Q: How does the starting design, a 64-residue minibinder, sit on its target, sulfate adenylyltransferase from Gammaproteobacteria?

Target: MAVEKQYGEKARLRLLYWEKILNLPPDTPETDKLRKVNLFFNRAQFVSDIEHWGKADYWATPVELLTTNGGDCEDFSLAKYFTLRNLGIPDGKLRVTYVKALSLNQAHMVLAYYPTPDADPLILDNLTNEIKPASQRPDLYPVYSFNGSGLWLSRQKSQGRLVGTADKLDQWRQFKARLKTQLLKRSNLLGL

Starting design: SDPDLEVAVEMMMGFAFKALKRRHPDAELTPRIERALRAGAIELFEGDPDYTQEDIIRDAEKYL

Here is the predicted structure of the unmutated complex.
Amino acid sequence: MAVEKQYGEKARLRLLYWEKILNLPPDTPETDKLRKVNLFFNRAQFVSDIEHWGKADYWATPVELLTTNGGDCEDFSLAKYFTLRNLGIPDGKLRVTYVKALSLNQAHMVLAYYPTPDADPLILDNLTNEIKPASQRPDLYPVYSFNGSGLWLSRQKSQGRLVGTADKLDQWRQFKARLKTQLLKRSNLLGL
Amino acid sequence: SDPDLEVAVEMMMGFAFKALKRRHPDAELTPRIERALRAGAIELFEGDPDYTQEDIIRDAEKYL
Repeated sequence: MAVEKQYGEKARLRLLYWEKILNLPPDTPETDKLRKVNLFFNRAQFVSDIEHWGKADYWATPVELLTTNGGDCEDFSLAKYFTLRNLGIPDGKLRVTYVKALSLNQAHMVLAYYPTPDADPLILDNLTNEIKPASQRPDLYPVYSFNGSGLWLSRQKSQGRLVGTADKLDQWRQFKARLKTQLLKRSNLLGL
Repeated sequence: SDPDLEVAVEMMMGFAFKALKRRHPDAELTPRIERALRAGAIELFEGDPDYTQEDIIRDAEKYL
């Protein structure tokens, strides 16, 4: 029980529940997938230590987030992104989006879901369980966004300007590499 | 200039300075460091497609 020995029974249960989320039936409506994933990550670990990593700009994998029961806005947004991708939501519908949170005057990260390319996207935010369209989140000013295929400078209008790939972001490359390794070793993490 | 670019550059400068400080805990945001971070952030969003976040930090280290 490698995870249980190192991080306790609650960490193992969080990883087991994440596996249940990953195994939702393929015909689950996309909006139900969004709601379940948002609620899971927002509730499962948000009640504890936010100074967790000792590192600014560390992008935790979903495994790291769940085993250590904490993270910042990047960690939650990336965990939701990856989980929804594994639930079959196409990459083109998702953008991990850096915003200026105007009420906090801070950089913040959210996940944007576009049901169609020109839609007012739905925002998944670790600060609220409520999923609202971006037009109903005037507290957030979008700055730049990315997914597996691109990096965009966000514009007020829809698509933004393509400026390269997310591989320009060092933490993105590192996140992908760690997650790949951790998923290959998932049975060992669970003590199976 | 493009106001969306300006906000993106300022945000990336912040991330880059945090990363610089992690590697060099005594680093300060001097005017020379600030200019280097700004030039790098602009290059990331508008310049060479192969220019990365690590390049911003590396270029700023020249002014420590």

A: Every structure and outcome here is a computed prediction, with nothing measured in an experiment. The binder's first helix lays L5, V7, M11, M12 and F15 across target strands bearing Y98, A107, V143, Y144 and L153. From its second helix, F45 meets target Y144 and E46 pairs with target R161. Binder backbone between L44 and E54 hydrogen-bonds to target K168 and D170. This design is the incumbent, against which each variant is judged until one outranks it.

Q: What does M11F do, given that the methionine rests against target Y98, K100, A107, V143 and Y144?

A: Computed binding goes down. The ring reaches target V99 but gives up Y98 and Y144, and binder F15 loses target A107. A flexible chain probably follows this surface better than a rigid ring.

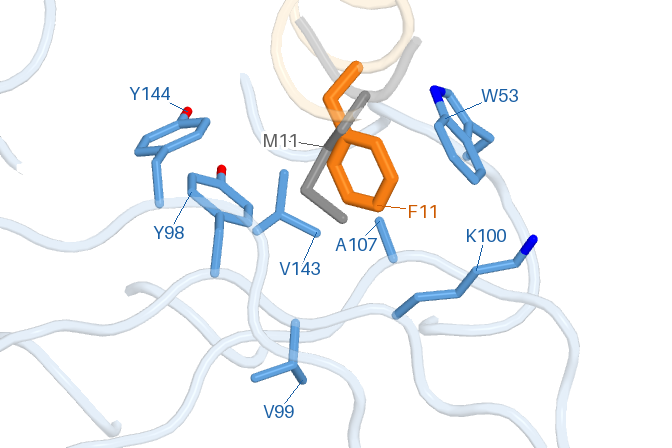
M11F is shown with target W53, Y98, V99, K100, A107, V143 and Y144, with the old side chain gray, the new one orange and target residues blue. In every panel, a dashed line is a polar contact in that particular model; the description keeps to bonds found in a majority of the models.

Q: On the same helix, binder L5 touches target L153. How does L5Y fare?

A: It ranks far lower, and the model cannot place the binder reliably. With no dependable contacts to inspect, one can only suspect that tyrosine is too bulky for this meeting of two leucines.

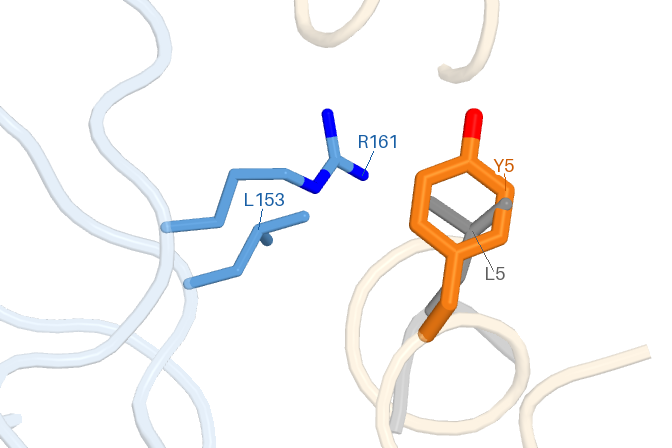
L5Y is shown with target L153 and R161.

Q: What about F45I, which replaces the second helix's ring lying against target Y144?

A: That variant is much less likely to bind, by the model, and its position on the target is uncertain. Isoleucine is hydrophobic too, but may lack the reach and flat face needed to meet the tyrosine.

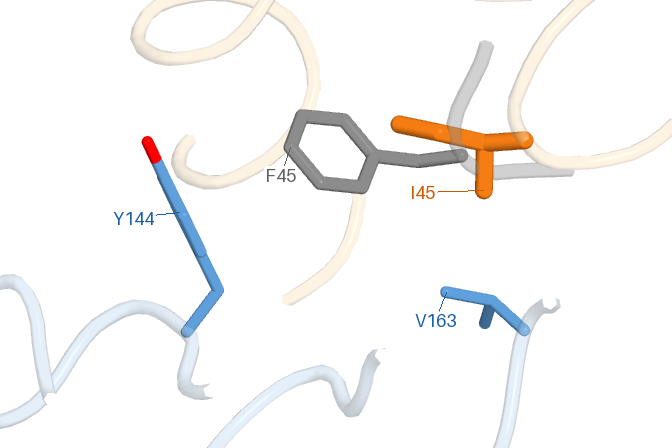
F45I appears beside target Y144 and V163.

Q: Binder M12 contacts target Y144 from the first helix. What happens with M12L?

A: It is expected to hurt badly, and no trustworthy arrangement of the complex emerges. The two residues are similar in size, so the difficulty may be leucine's branched shape where methionine is slender.

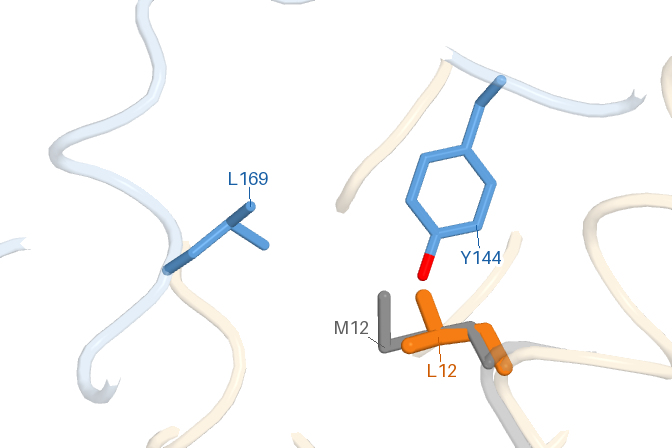
M12L is drawn with target Y144 and L169.

Q: A turn farther along, binder F15 leans on target Y98 and A107. What comes of F15L?

A: The variant ranks lower, without a well-defined binding mode. Leucine may lose the ring's contacts while offering nothing in exchange, though that is a guess.

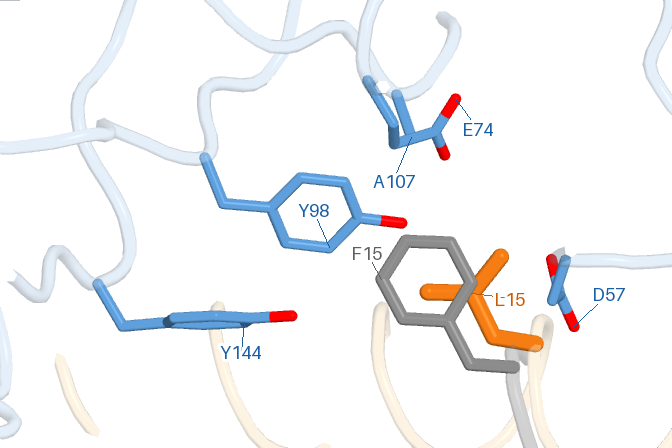
F15L is shown among target D57, E74, Y98, A107 and Y144.

Q: Binder L44, in the second helix, lies against target K168 and hydrogen-bonds to it through the backbone. What does L44K do?

A: Computed binding drops steeply, and the model is unsure where the binder sits. Lysine could supply the same backbone bond, so the likelier trouble is lost hydrophobic packing or a positive charge beside the target's lysine.

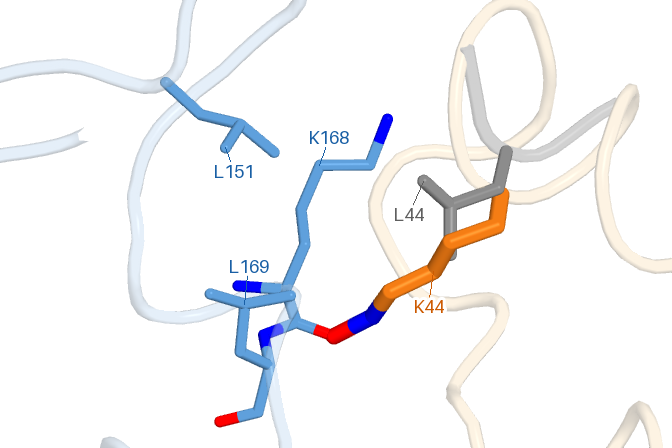
L44K appears with target L151, K168 and L169.

Q: In the first helix, binder A19 only grazes target D57. How does A19R compare?

A: It ranks higher and becomes the incumbent. The arginine forms salt bridges with target D57 and D170. Its length and positive charge seem to bring into play acidic groups that alanine's methyl cannot use.

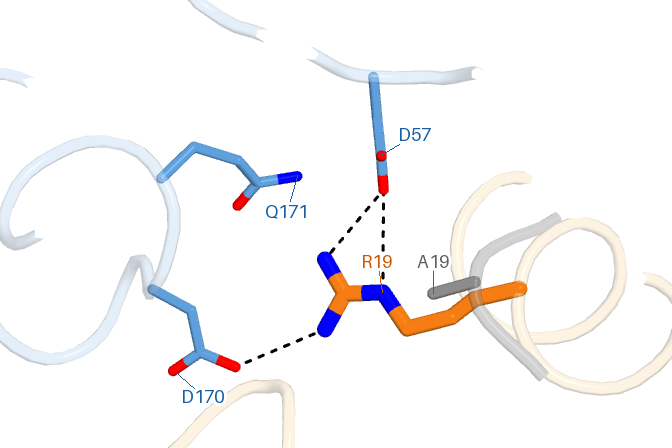
A19R is shown with target D57, D170 and Q171.

Q: With R19 in place, what about I57V, at a third-helix position that has no consistent contact with the target?

A: Computed binding is about unchanged, so the edit is not kept. Valine also stays clear of the target. The backbone bond from binder D48 to target K168 disappears, apparently at little cost.

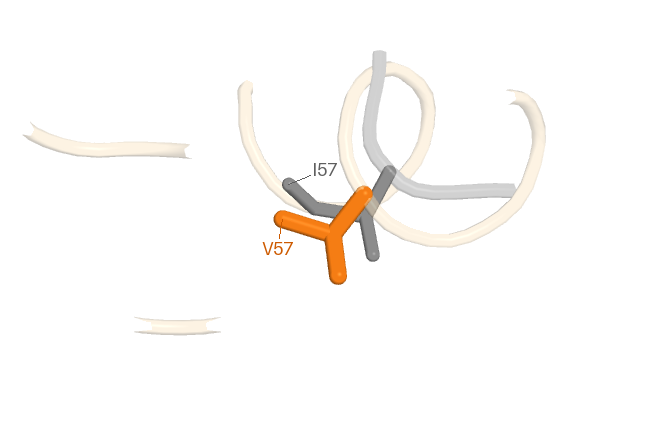
I57V is shown with no target residue near enough to draw.

Q: Binder D4, early in the first helix, bonds to target Y141 in the starting design but forms a salt bridge with target R155 in the incumbent. What follows from D4E?

A: It is predicted to improve binding greatly, and the incumbent becomes D4E+A19R. Glutamate keeps the bridge, settles against target R155 and hydrogen-bonds to the backbone of Q156. Binder F45 also gains a backbone bond to target R161. One extra methylene plausibly lets the same charge engage this target loop more fully.

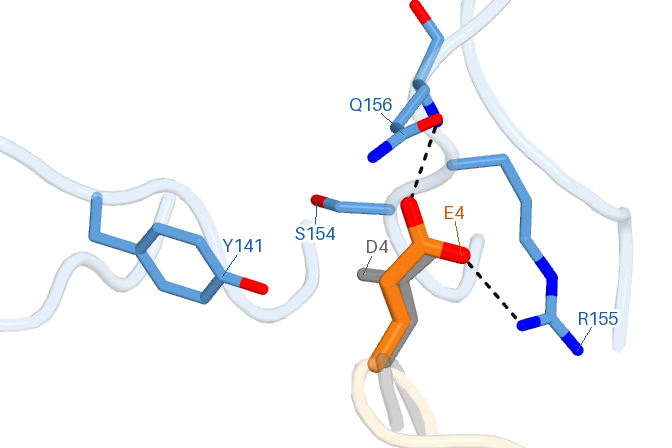
D4E is drawn with target Y141, S154, R155 and Q156.

Q: Binder D2, in the loop before that helix, also has a salt bridge to target R155. What is the effect of D2Y?

A: The model makes this variant far less likely to bind. Tyrosine lies along target R155 and hydrogen-bonds to it, but the charge pair is gone, and binder E4 loses its own bridge while picking up target S154. Neutral contacts appear to be a poor substitute for charge here.

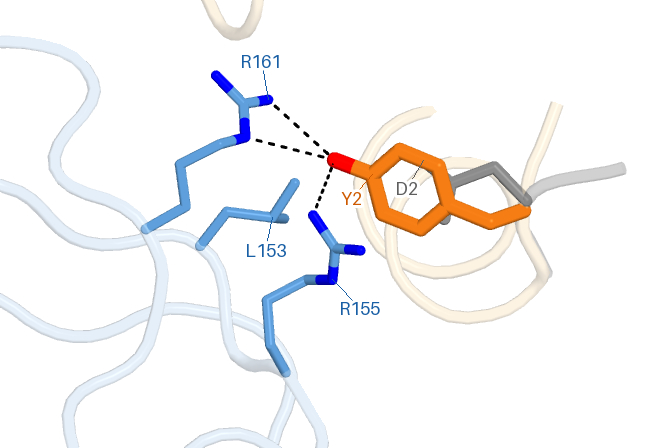
D2Y appears with target L153, R155 and R161.

Q: How does L5F go, at the binder leucine that meets target L153?

A: It ranks far below the incumbent. The ring still touches target L153, but other contacts shift. Binder F15 gains target Y144 and binder F45 gains L153, while binder R19, L44 and F45 lose contacts with target Q171, K168 and R161, respectively. Together with L5Y, this suggests that a ring here disturbs the wider fit.

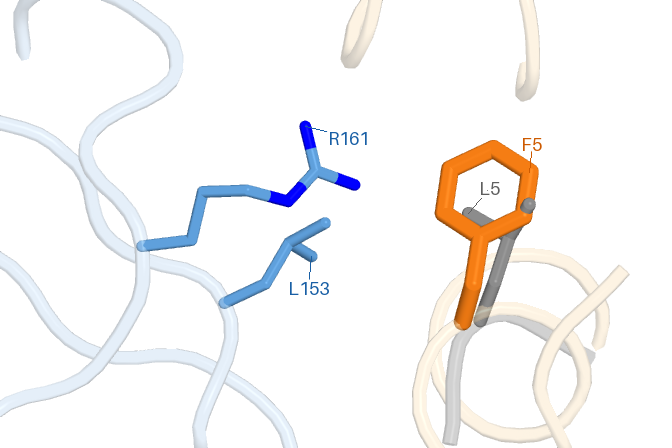
L5F is shown beside target L153 and R161.

Q: What if F15Q puts an amide in place of the ring touching target Y98 and A107?

A: The ranking hardly moves, and the incumbent keeps F15. Glutamine instead contacts and hydrogen-bonds to target Y144, which binder M11 now touches again, while binder R19 loses target Q171. The new contacts may repay the loss of the ring, using a side-chain hydrogen bond that leucine cannot make.

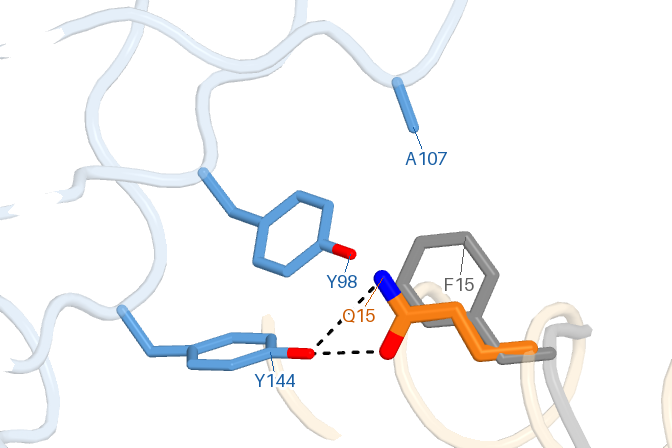
F15Q is drawn with target Y98, A107 and Y144.

Q: And E46N, where the second helix has a salt bridge to target R161?

A: The variant is about as likely to bind, by the model, and is not carried forward. Asparagine hydrogen-bonds to target R161, while binder L44 and Y51 each lose a contact with target K168. A neutral polar partner seems sufficient for this arginine.

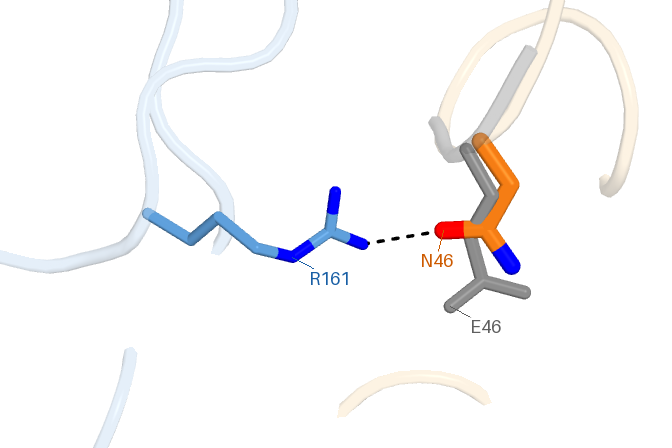
E46N appears beside target R161.

Q: Binder F45 now has both its ring against target Y144 and a backbone bond to R161. What does F45L do?

A: It is predicted to impair binding severely. Leucine retains the backbone bond but loses target Y144. Although binder F15 picks up that tyrosine, binder R19 lets go of target D57 and Q171. As with F45I, hydrophobicity alone seems unable to replace the aromatic ring.

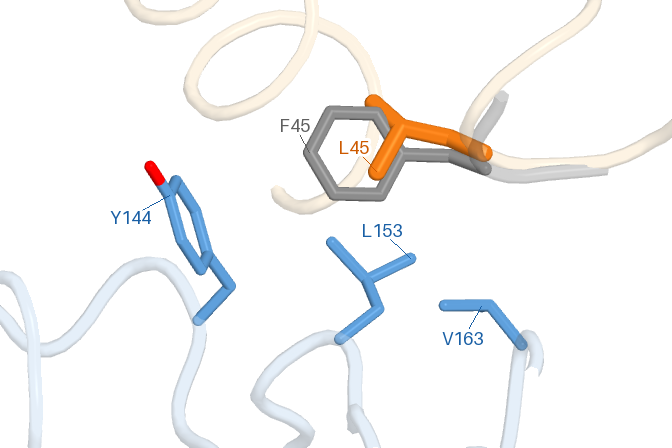
F45L is shown with target Y144, L153 and V163.

Q: Binder R58, in the third helix, makes no lasting contact with the target. What about R58K?

A: Computed binding stays roughly level, and the incumbent stands. Lysine likewise finds no regular partner on the target, so swapping one positive residue for another probably leaves the interface alone.

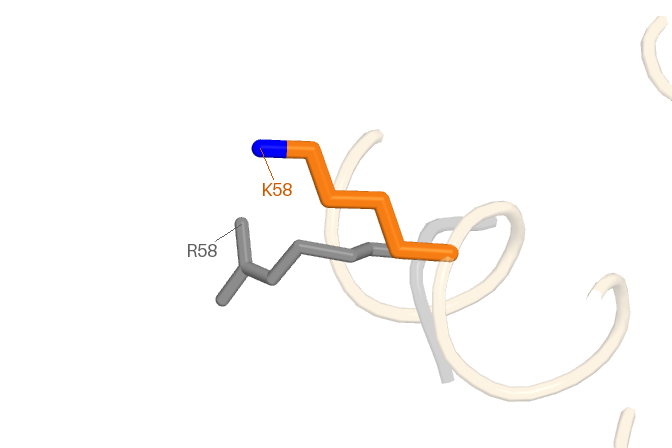
R58K is shown without target residues, as none lies close enough.

Q: On that helix, binder E54 bonds to target D170 through its backbone, leaving the two negative charges close together. How does E54D fare?

A: It ranks about the same and is not adopted. Both the backbone bond and the nearness of like charges persist, so shortening the side chain presumably does little to any repulsion.

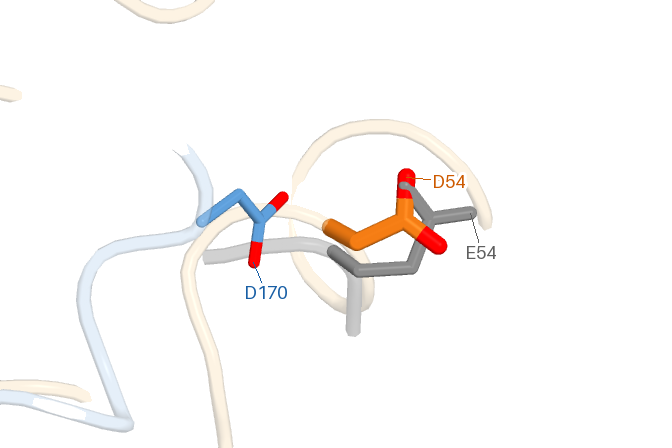
E54D is drawn next to target D170.

Q: What happens when D2L replaces the binder aspartate paired with target R155?

A: Computed binding goes down sharply. Leucine only brushes the arginine, and binder F45 loses its backbone bond to target R161. Read alongside D2Y, this points to negative charge as the useful feature at this position.

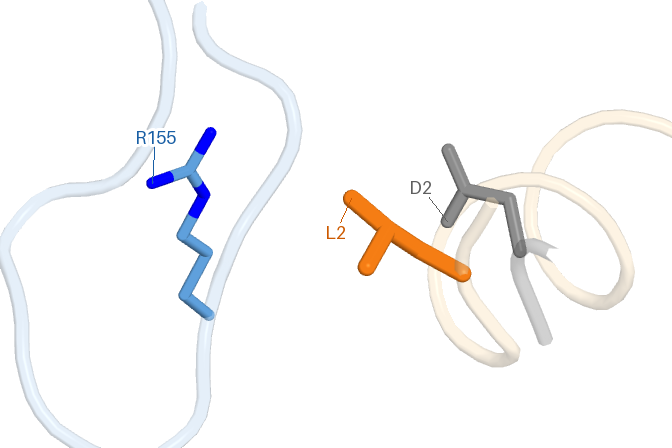
D2L appears with target R155.

Q: Binder T52, in the loop before the third helix, rests on target K168. What does T52F bring?

A: It is expected to hurt. Phenylalanine spreads over target D167, K168 and R173, but binder L44 loses its packing against K168, binder Y51 its backbone bond there, and binder Q53 its contact with target L169. The ring may win its own contacts by unseating its neighbors.

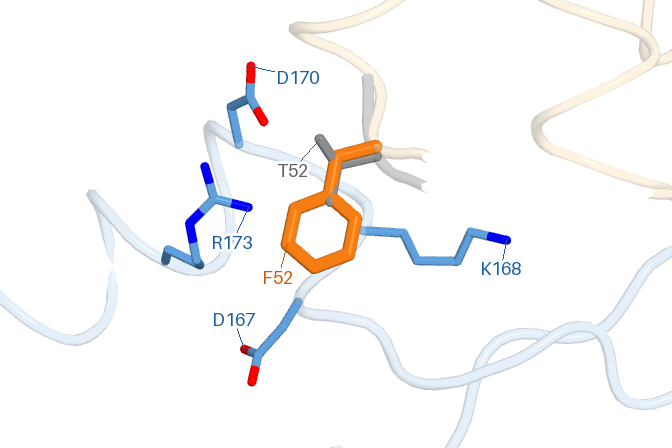
T52F is shown among target D167, K168, D170 and R173.

Q: Which design comes out best overall?

A: D4E+A19R, which ranks far higher than the start and has a confidently predicted interface. In it, binder R19 keeps its bridge to target D57 and hydrogen-bonds to Q171, without the earlier bridge to D170.

Final design: SDPELEVAVEMMMGFAFKRLKRRHPDAELTPRIERALRAGAIELFEGDPDYTQEDIIRDAEKYL

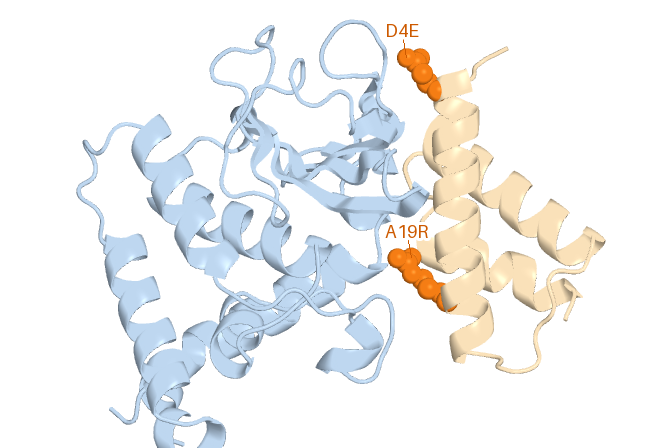
The whole final complex is shown with the target pale blue, the binder pale orange and the side chains from D4E+A19R as orange spheres.

Q: What does this target want from a binder?

A: The predictions favor a closely fitted hydrophobic center with complementary charges on either side. They prefer acids at binder positions 2 and 4 facing target R155, with the longer glutamate at 4, and arginine at 19 reaching target D57. In the center, they favor leucine at binder position 5 against target L153, flexible methionines at 11 and 12 on the strands, and phenylalanine at 45 against target Y144. The binder's backbone bonds to target K168 and D170 look worth preserving as a group, along with its leucine at 44.

There is some predicted latitude in the binder: position 15 accepts phenylalanine or glutamine, 46 accepts glutamate or asparagine, and conservative edits at 54, 57 and 58 change little. The model disfavors rings at 5, 11 and 52, leucine at 12 or 15, branched aliphatic residues at 45, lysine at 44, and trading the charge at 2 for a larger neutral side chain.